The target is a competence protein from Bacillus.

Target sequence: MLVNAKEAVLEELFDQYIDQLHMSCTCSRCREDVLALALNAVKPQYVTDQSKLAYIKAELVDKQKNTSMLVTLAEAARKVNENPLCASNRRGRE

Starting antibody Fv, with VH and VL each numbered sequentially: VH: QVQLQESGPGLVKPSETLSLTCTVSGFLIGAYSHHWVRQAPGKGLEWLGVIYIFGTTTYNTPFTSRLTISVDTSKNQFSLKLSSVTAADTAVYYCARERQKPLDHWGQGTLVTVSS VL: EIVLTQSPDFQSVTPKEKVTITCRASQSVLQNLHWYQQKPDQSPKLLIKHASTLQSGIPSRFSGSGSGTDFTLTINSLEAEDAATYYCQQALRLPLTFGQGTKLEIK

Co-folded model of the target and the binder:
């Protein structure tokens, strides 16, 4: 089983803080666009076993590292809010 | 293949502790948050609680004094303990995996009957 | 706590017809509304996530729509295997809550 540990952590943080990101649309497309931008802005860390995943999660629990990932999510959310590509917003004006 | 399977005693006496284990396979348990949901016979679905990837837990309000959810990542297992059970706790108990908010995979469920 | 109210509670339908099930939330859940199918003696199965996205492996006759407080699950050409109870579920706020269910029977 191959897992990007950054993906698991970013998804958890995104889900935990989504209300504070002030997204105008939270459909699956907009959620995935935010996660893609955030994941592309961080270095991936791939693991194949549970002990290595636990090790990386412990390193990321550091409050300073969590803050950096939250900033990355907030920047990604802002970019999606400015130019949403989901069907419900392609033709719309605010 | 993503799988979850509940196990534990099907009969529990009133006032005792209901204890269940969910064994997962096909994914790393620590990469996802996990939930317990129950369904009393002929009734709807009732959310019990969640354990997050960093190990913190949140329980539904009626259960905060009686419910403990824990995880053993080395065994790919998470568990439920519900203390001081009554007949009202008779239900099918499901474990489930959360992915991007919905519960995308569920165990088969196990019936727990609380009876003298 | 966000209350989800489904309509109807049950419906008996002829195969090949269109079925519509609604879910109303007591306050906005944005698009954080999900649909599950539970066949008799089985566990729930995720059908639709985030109001309108079909889960992998689910037949295209199922669709979902809505946002905010009003949501709809549609089965465009009902098949006999679709006899089940359908639940909506919100995951915006804890506690997670489910609708009371809609039981669908096939004539």
């Amino acid at each position: 089983m191959l897992v990007n540990a950054k993906e698991a952590v970013l998804e958890e943080l995104f889900d935990q803080y989504i209300d504070q990101l002030h997204m105008s649309c939270t459909c699956s497309r907009c959620r995935e666009d935010v996660l893609a931008l955030a994941l592309n802005a961080v270095k991936p860390q791939y693991v194949t076993d549970q002990s290595k995943l636990a090790y990386i999660k412990a390193e990321l629990v550091d409050k300073q590292k969590n803050t950096s990932m939250l900033v990355t999510l907030a920047e990604a959310a802002r970019k999606v809010n400015e130019n949403p590509l989901c069907a419900s917003n392609r033709r719309g004006r605010e | 293949q993503v799988q979850l399977q509940e196990s534990g005693p099907g009969l529990v006496k009133p006032s005792e502790t209901l204890s269940l284990t969910c064994t997962v396979s096909g994914f790393l348990i620590g990469a996802y948050s996990h939930h317990w949901v129950r369904q009393a016979p002929g009734k709807g679905l009732e959310w019990l609680g969640v354990i997050y990837i960093f190990g913190t837990t949140t329980y539904n309000t009626p259960f905060t004094s009686r419910l403990t959810i824990s995880v053993d990542t080395s065994k790919n297992q998470f568990s439920l303990k519900l203390s001081s059970v009554t007949a009202a706790d008779t239900a099918v108990y499901y474990c489930a995996r959360e992915r991007q908010k919905p519960l995308d995979h569920w165990g088969q469920g196990t019936l727990v009957t609380v009876s003298s | 706590e966000i209350v989800l109210t489904q309509s109807p509670d049950f419906q008996s339908v002829t195969p090949k017809e269109k079925v519509t099930i609604t879910c109303r939330a007591s306050q906005s859940v944005l698009q954080n509304l999900h649909w599950y199918q539970q066949k008799p003696d089985q566990s729930p199965k995720l059908l639709i996530k985030h109001a309108s996205t079909l889960q992998s492996g689910i037949p295209s006759r199922f669709s979902g729509s809505g946002s905010g407080t009003d949501f709809t699950l549609t089965i465009n050409s009902l098949e006999a295997e679709d006899a089940a109870t359908y639940y909506c579920q919100q995951a915006l706020r804890l506690p997670l809550t489910f609708g009371q269910g809609t039981k669908l029977e096939i004539k």

Every structure and every effect on binding described here comes from computation, not experiment.

## Step 1: VH L28N

Is the VH L28N variant expected to bind better than the starting design, our first template?

Prediction: No, it is a poorer binder. In CDR-H1, L28 nestles among target M1, V3, D49, Q50 and L53. The variant cannot be placed reliably, but polar asparagine probably suits this partly hydrophobic patch less well.

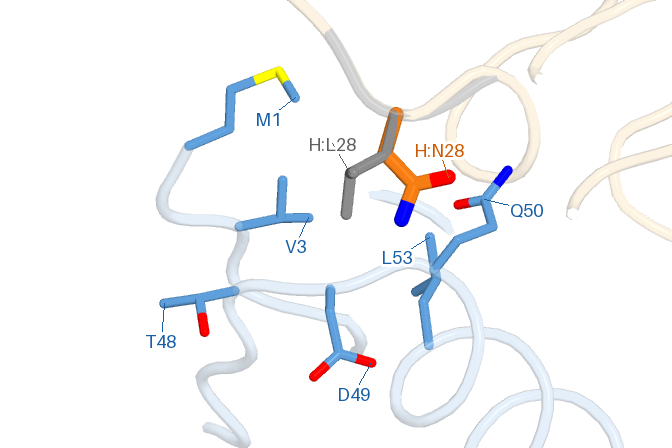
VH L28N, laid onto the template's pose near target M1, V3 and L53, with the old side chain gray, the new one orange and target residues blue. Throughout, dashed lines are the polar contacts of just the one model drawn; the discussion ignores those that don't recur across predictions.

## Step 2: VL Q31L

Following VL Q31L, how does modelled binding compare with the template's?

Prediction: It is worse. In CDR-L1, Q31 hydrogen-bonds to the backbone and side chain of target T26 and touches C27. The variant's pose is uncertain, but leucine's side chain cannot form those bonds, which likely explains the loss.

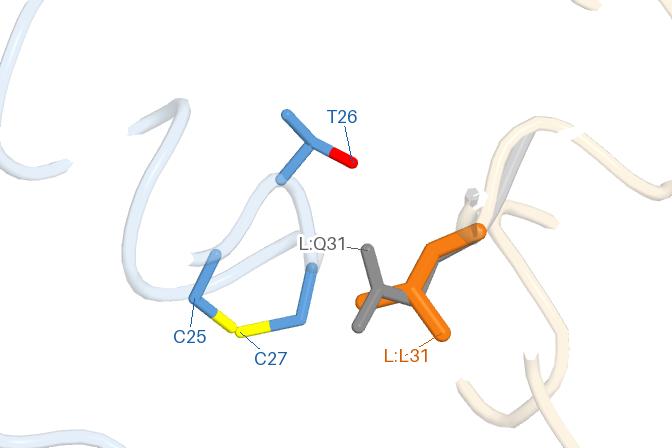
VL Q31L, laid onto the template's pose beside target C25, T26 and C27.

## Step 3: VH S33G

Does the VH S33G variant retain less predicted affinity than the template?

Prediction: Yes, it retains less. S33 in CDR-H1 hydrogen-bonds to target E12. Removing the hydroxyl or loosening the loop could be responsible, though there is no dependable structure to tell.

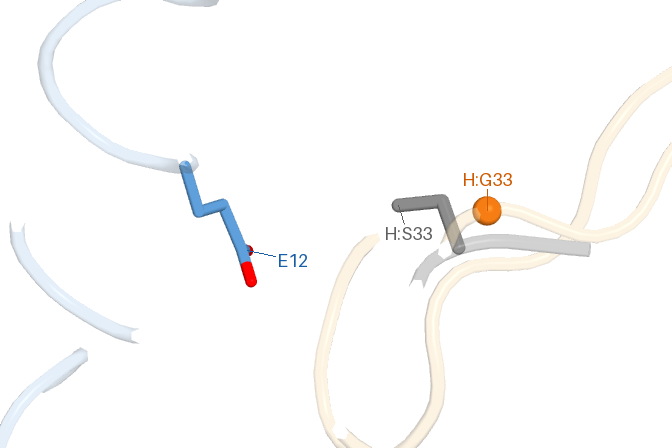
VH S33G beside target E12.

## Step 4: VH G26A

Is VH G26A predicted to make the binder stick better?

Prediction: No, binding stays roughly where it was. Glycine and alanine at this CDR-H1 position both only graze target M1, so an added methyl group seems to matter little. The template keeps glycine.

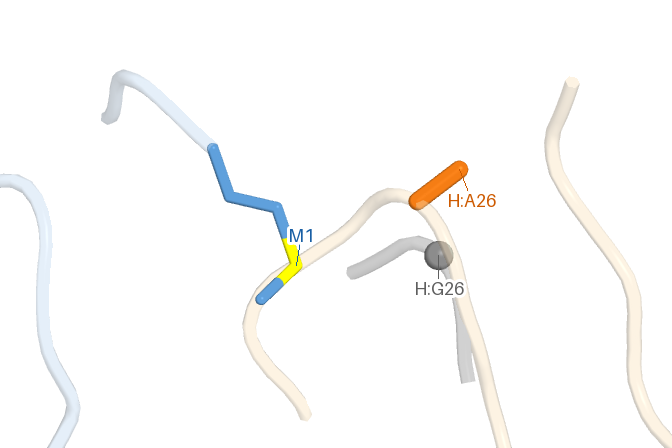
VH G26A beside target M1.

## Step 5: VH G30L

Up, down or flat: how does VH G30L affect computed binding?

Prediction: Down. The backbone of G30 in CDR-H1 hydrogen-bonds to target K57. No trustworthy pose emerges with leucine, whose bulk may be awkward where the loop comes so close to the target.

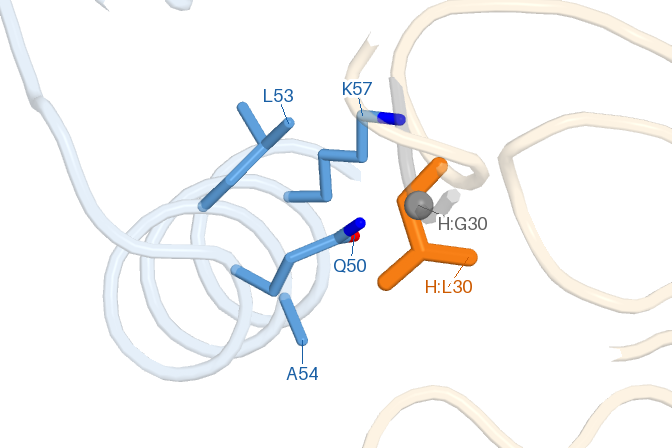
VH G30L with target Q50, L53, A54 and K57.

## Step 6: VH I53Y

Is the VH I53Y version expected to be a better binder than the template?

Prediction: No, it is a poorer one. I53 in CDR-H2 rests against target A8, V9 and E12, and its backbone hydrogen-bonds to target K57. Tyrosine may be too large for this helical surface, although its placement is unresolved.

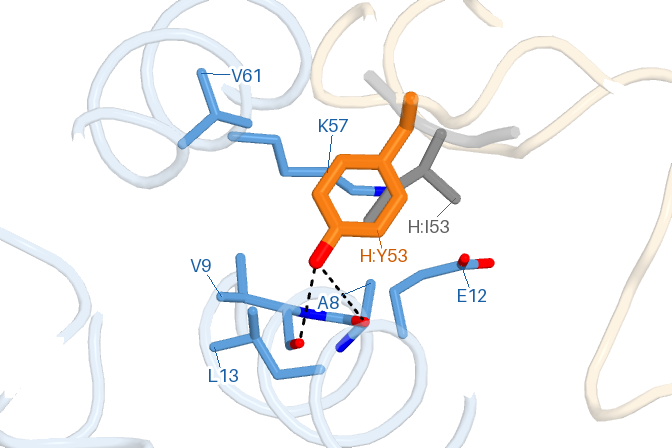
VH I53Y with target A8, V9, E12 and K57.

## Step 7: VH Y52N

After VH Y52N, how does the modelled binder compare with the template?

Prediction: It binds far better. Y52 in CDR-H2 simply lies against target E12, whereas asparagine keeps that contact and adds a hydrogen bond. Neighbouring VH I53 also gains packing against target K57. The compact amide plausibly suits the carboxylate and lets the loop settle closer. This variant becomes the template.

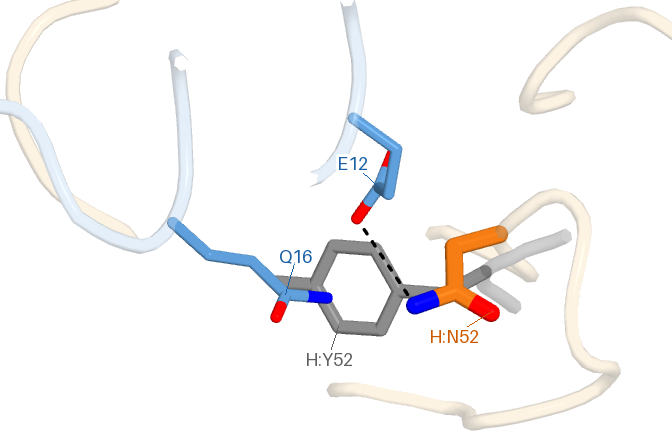
VH Y52N with target E12 and Q16.

## Step 8: VH G30L

With VH N52 in place, does VH G30L leave less predicted affinity than the template has?

Prediction: Yes, it leaves less. Leucine preserves the backbone hydrogen bonds that glycine now makes to target Q50 and K57, and adds contact with L53 and A54. However, VH T73 loses target Q50, and VL H50 loses its packing against target R31. The extra bulk may shift the binder, costing more elsewhere than it gains locally.

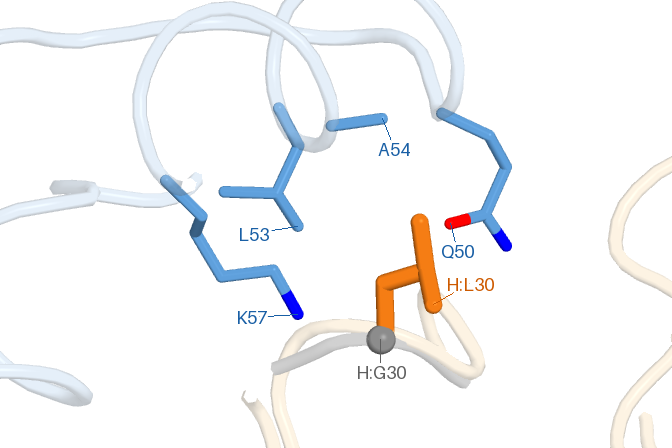
VH G30L amid target Q50, L53, A54 and K57.

## Step 9: VH A31Q

Does computed binding go up, go down or stay flat with VH A31Q?

Prediction: Flat. A31 in CDR-H1 only brushes target V3, A8 and L53, while glutamine packs against V3. Hydrogen bonds also appear from VH S33 to target E12 and from VL H50 to target S28 and R31. These gains leave the flat result unexplained, and alanine stays.

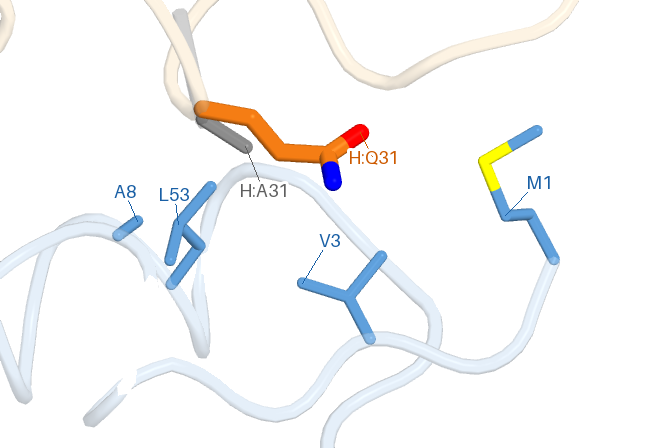
VH A31Q with target M1, V3, A8 and L53.

## Step 10: VL L30G

Up, down or flat: what does VL L30G do to predicted binding?

Prediction: Down. L30 in CDR-L1 leans on target T26. Glycine makes no lasting contact, and the backbone of VL Q31 loses its hydrogen bond to T26. Leucine probably both covers the target loop and steadies its own neighbour.

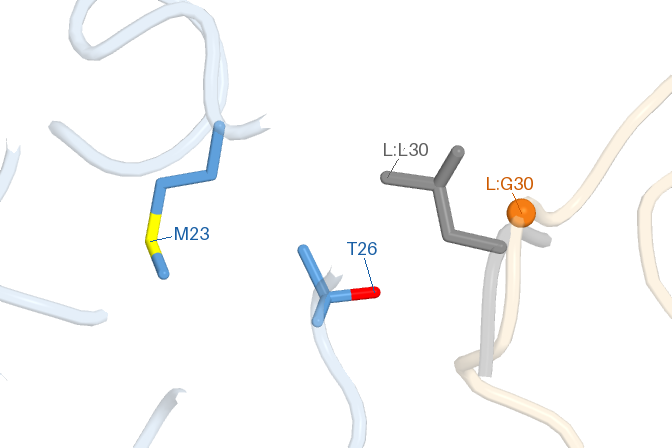
VL L30G with target M23 and T26.

## Step 11: VH K101S

Is the VH K101S variant expected to bind better than the template?

Prediction: Yes, it is the better binder. K101 in CDR-H3 lies against target D15 without forming a salt bridge, while serine just skims target R31. Hydrogen bonds appear elsewhere: VH S33 to target E12, VL N32 to target R31 and VL H50 to target S28. Shortening the side chain may let the surrounding loops seat better. The substitution joins the template.

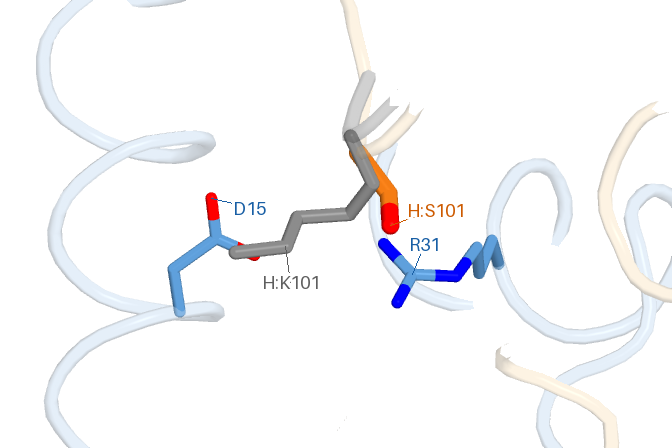
VH K101S with target D15 and R31.

## Step 12: VH E98R

Following VH E98R, how does modelled binding compare with the template's?

Prediction: It is better. E98 in CDR-H3 holds a negative charge near target D15, whereas arginine packs against D15 and forms a salt bridge. VL Q31 gains a hydrogen bond to the backbone of target C27, and VL L92 meets target D19. Turning repulsion into attraction apparently outweighs the loss of hydrogen bonds from VH S33 and N52 to target E12 and from VH Q100 to target E11. The arginine is carried forward.

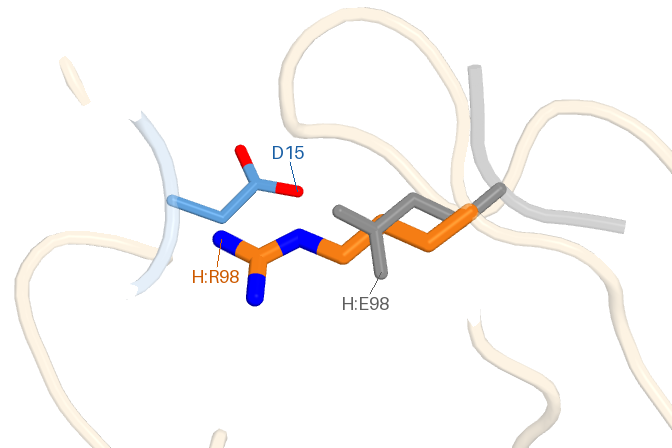
VH E98R beside target D15.

## Step 13: VL L92I

Does the VL L92I variant hold less predicted affinity than the template?

Prediction: No, it holds about the same. Either isomer at this CDR-L3 position sits against target D19, suggesting that branching matters little. VL Q31 loses its bond to the backbone of target C27 at no evident cost. Leucine remains.

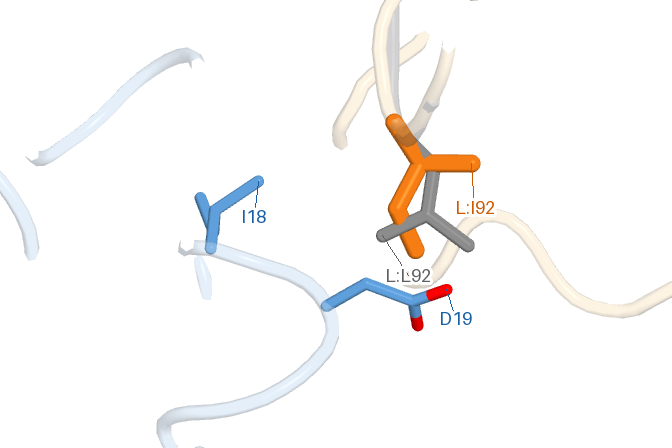
VL L92I with target I18 and D19.

## Step 14: VL L30I

Is VL L30I expected to tighten the binder's grip?

Prediction: No, binding is roughly unchanged. Isoleucine keeps leucine's contact with target T26 and also reaches C25. Taken with the glycine result, this suggests that hydrophobic bulk counts for more than exact shape. The template stays as it is.

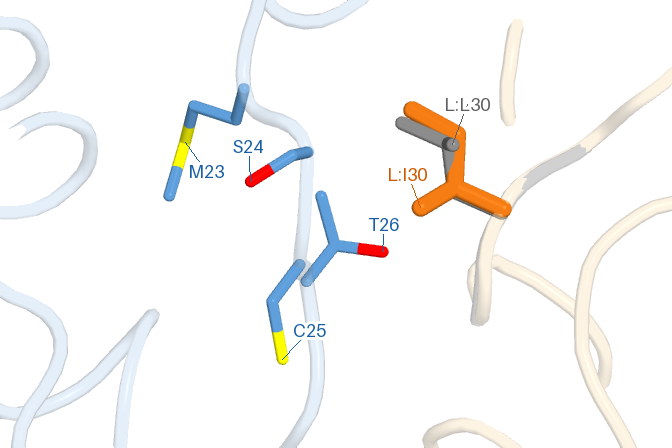
VL L30I with target M23, S24, C25 and T26.

## Step 15: VL R93K

Up, down or flat: where does VL R93K take computed binding?

Prediction: Flat. Arginine and lysine at this CDR-L3 position each form a salt bridge with target D19, so either positive group seems to serve. Arginine is kept.

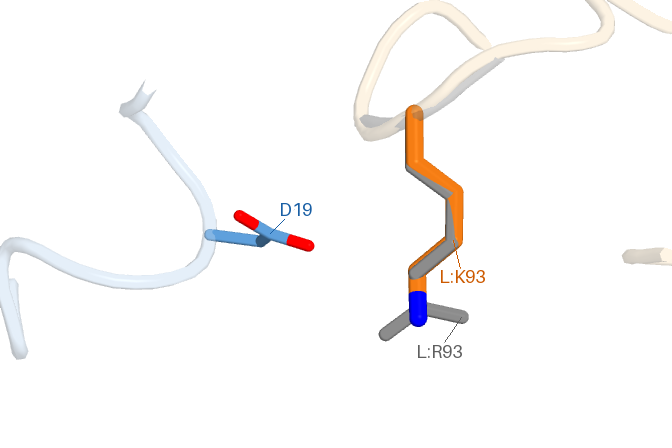
VL R93K beside target D19.

## What this target wants

The best design carries VH Y52N, K101S and E98R. It is predicted to bind far better than the start, with a confidently modelled interface.

Final sequence: VH: QVQLQESGPGLVKPSETLSLTCTVSGFLIGAYSHHWVRQAPGKGLEWLGVINIFGTTTYNTPFTSRLTISVDTSKNQFSLKLSSVTAADTAVYYCARRRQSPLDHWGQGTLVTVSS VL: EIVLTQSPDFQSVTPKEKVTITCRASQSVLQNLHWYQQKPDQSPKLLIKHASTLQSGIPSRFSGSGSGTDFTLTINSLEAEDAATYYCQQALRLPLTFGQGTKLEIK

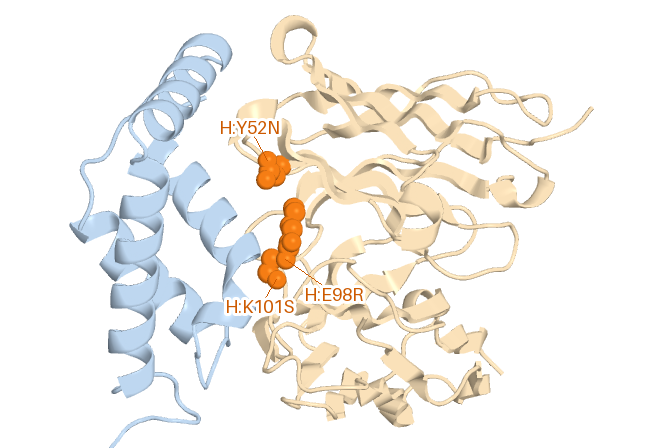
The whole final complex, with the target pale blue, the binder pale orange and the side chains that differ from the start as orange spheres.

In VH, the predictions favor hydrophobic L28 against target M1, V3 and L53, and aliphatic I53 against target A8 and V9. Beside it, VH F54, never varied, covers target V9 and V61. Facing the target's acidic E12 and D15, they favor a compact amide at VH 52, a positive charge at VH 98 and serine at VH 33 and 101.

In VL, they favor leucine or isoleucine at 30 and hydrogen-bonding glutamine at 31 to hold the target's T26 loop. Target D19 is served by either aliphatic isomer at VL 92 and by arginine or lysine at VL 93.

The predictions argue against added bulk at VH 30, tyrosine at VH 52 or 53, and a negative charge near target D15. They also disfavor making VH 28 polar, making VL 31 hydrophobic, or trimming VH 33 or VL 30 to glycine.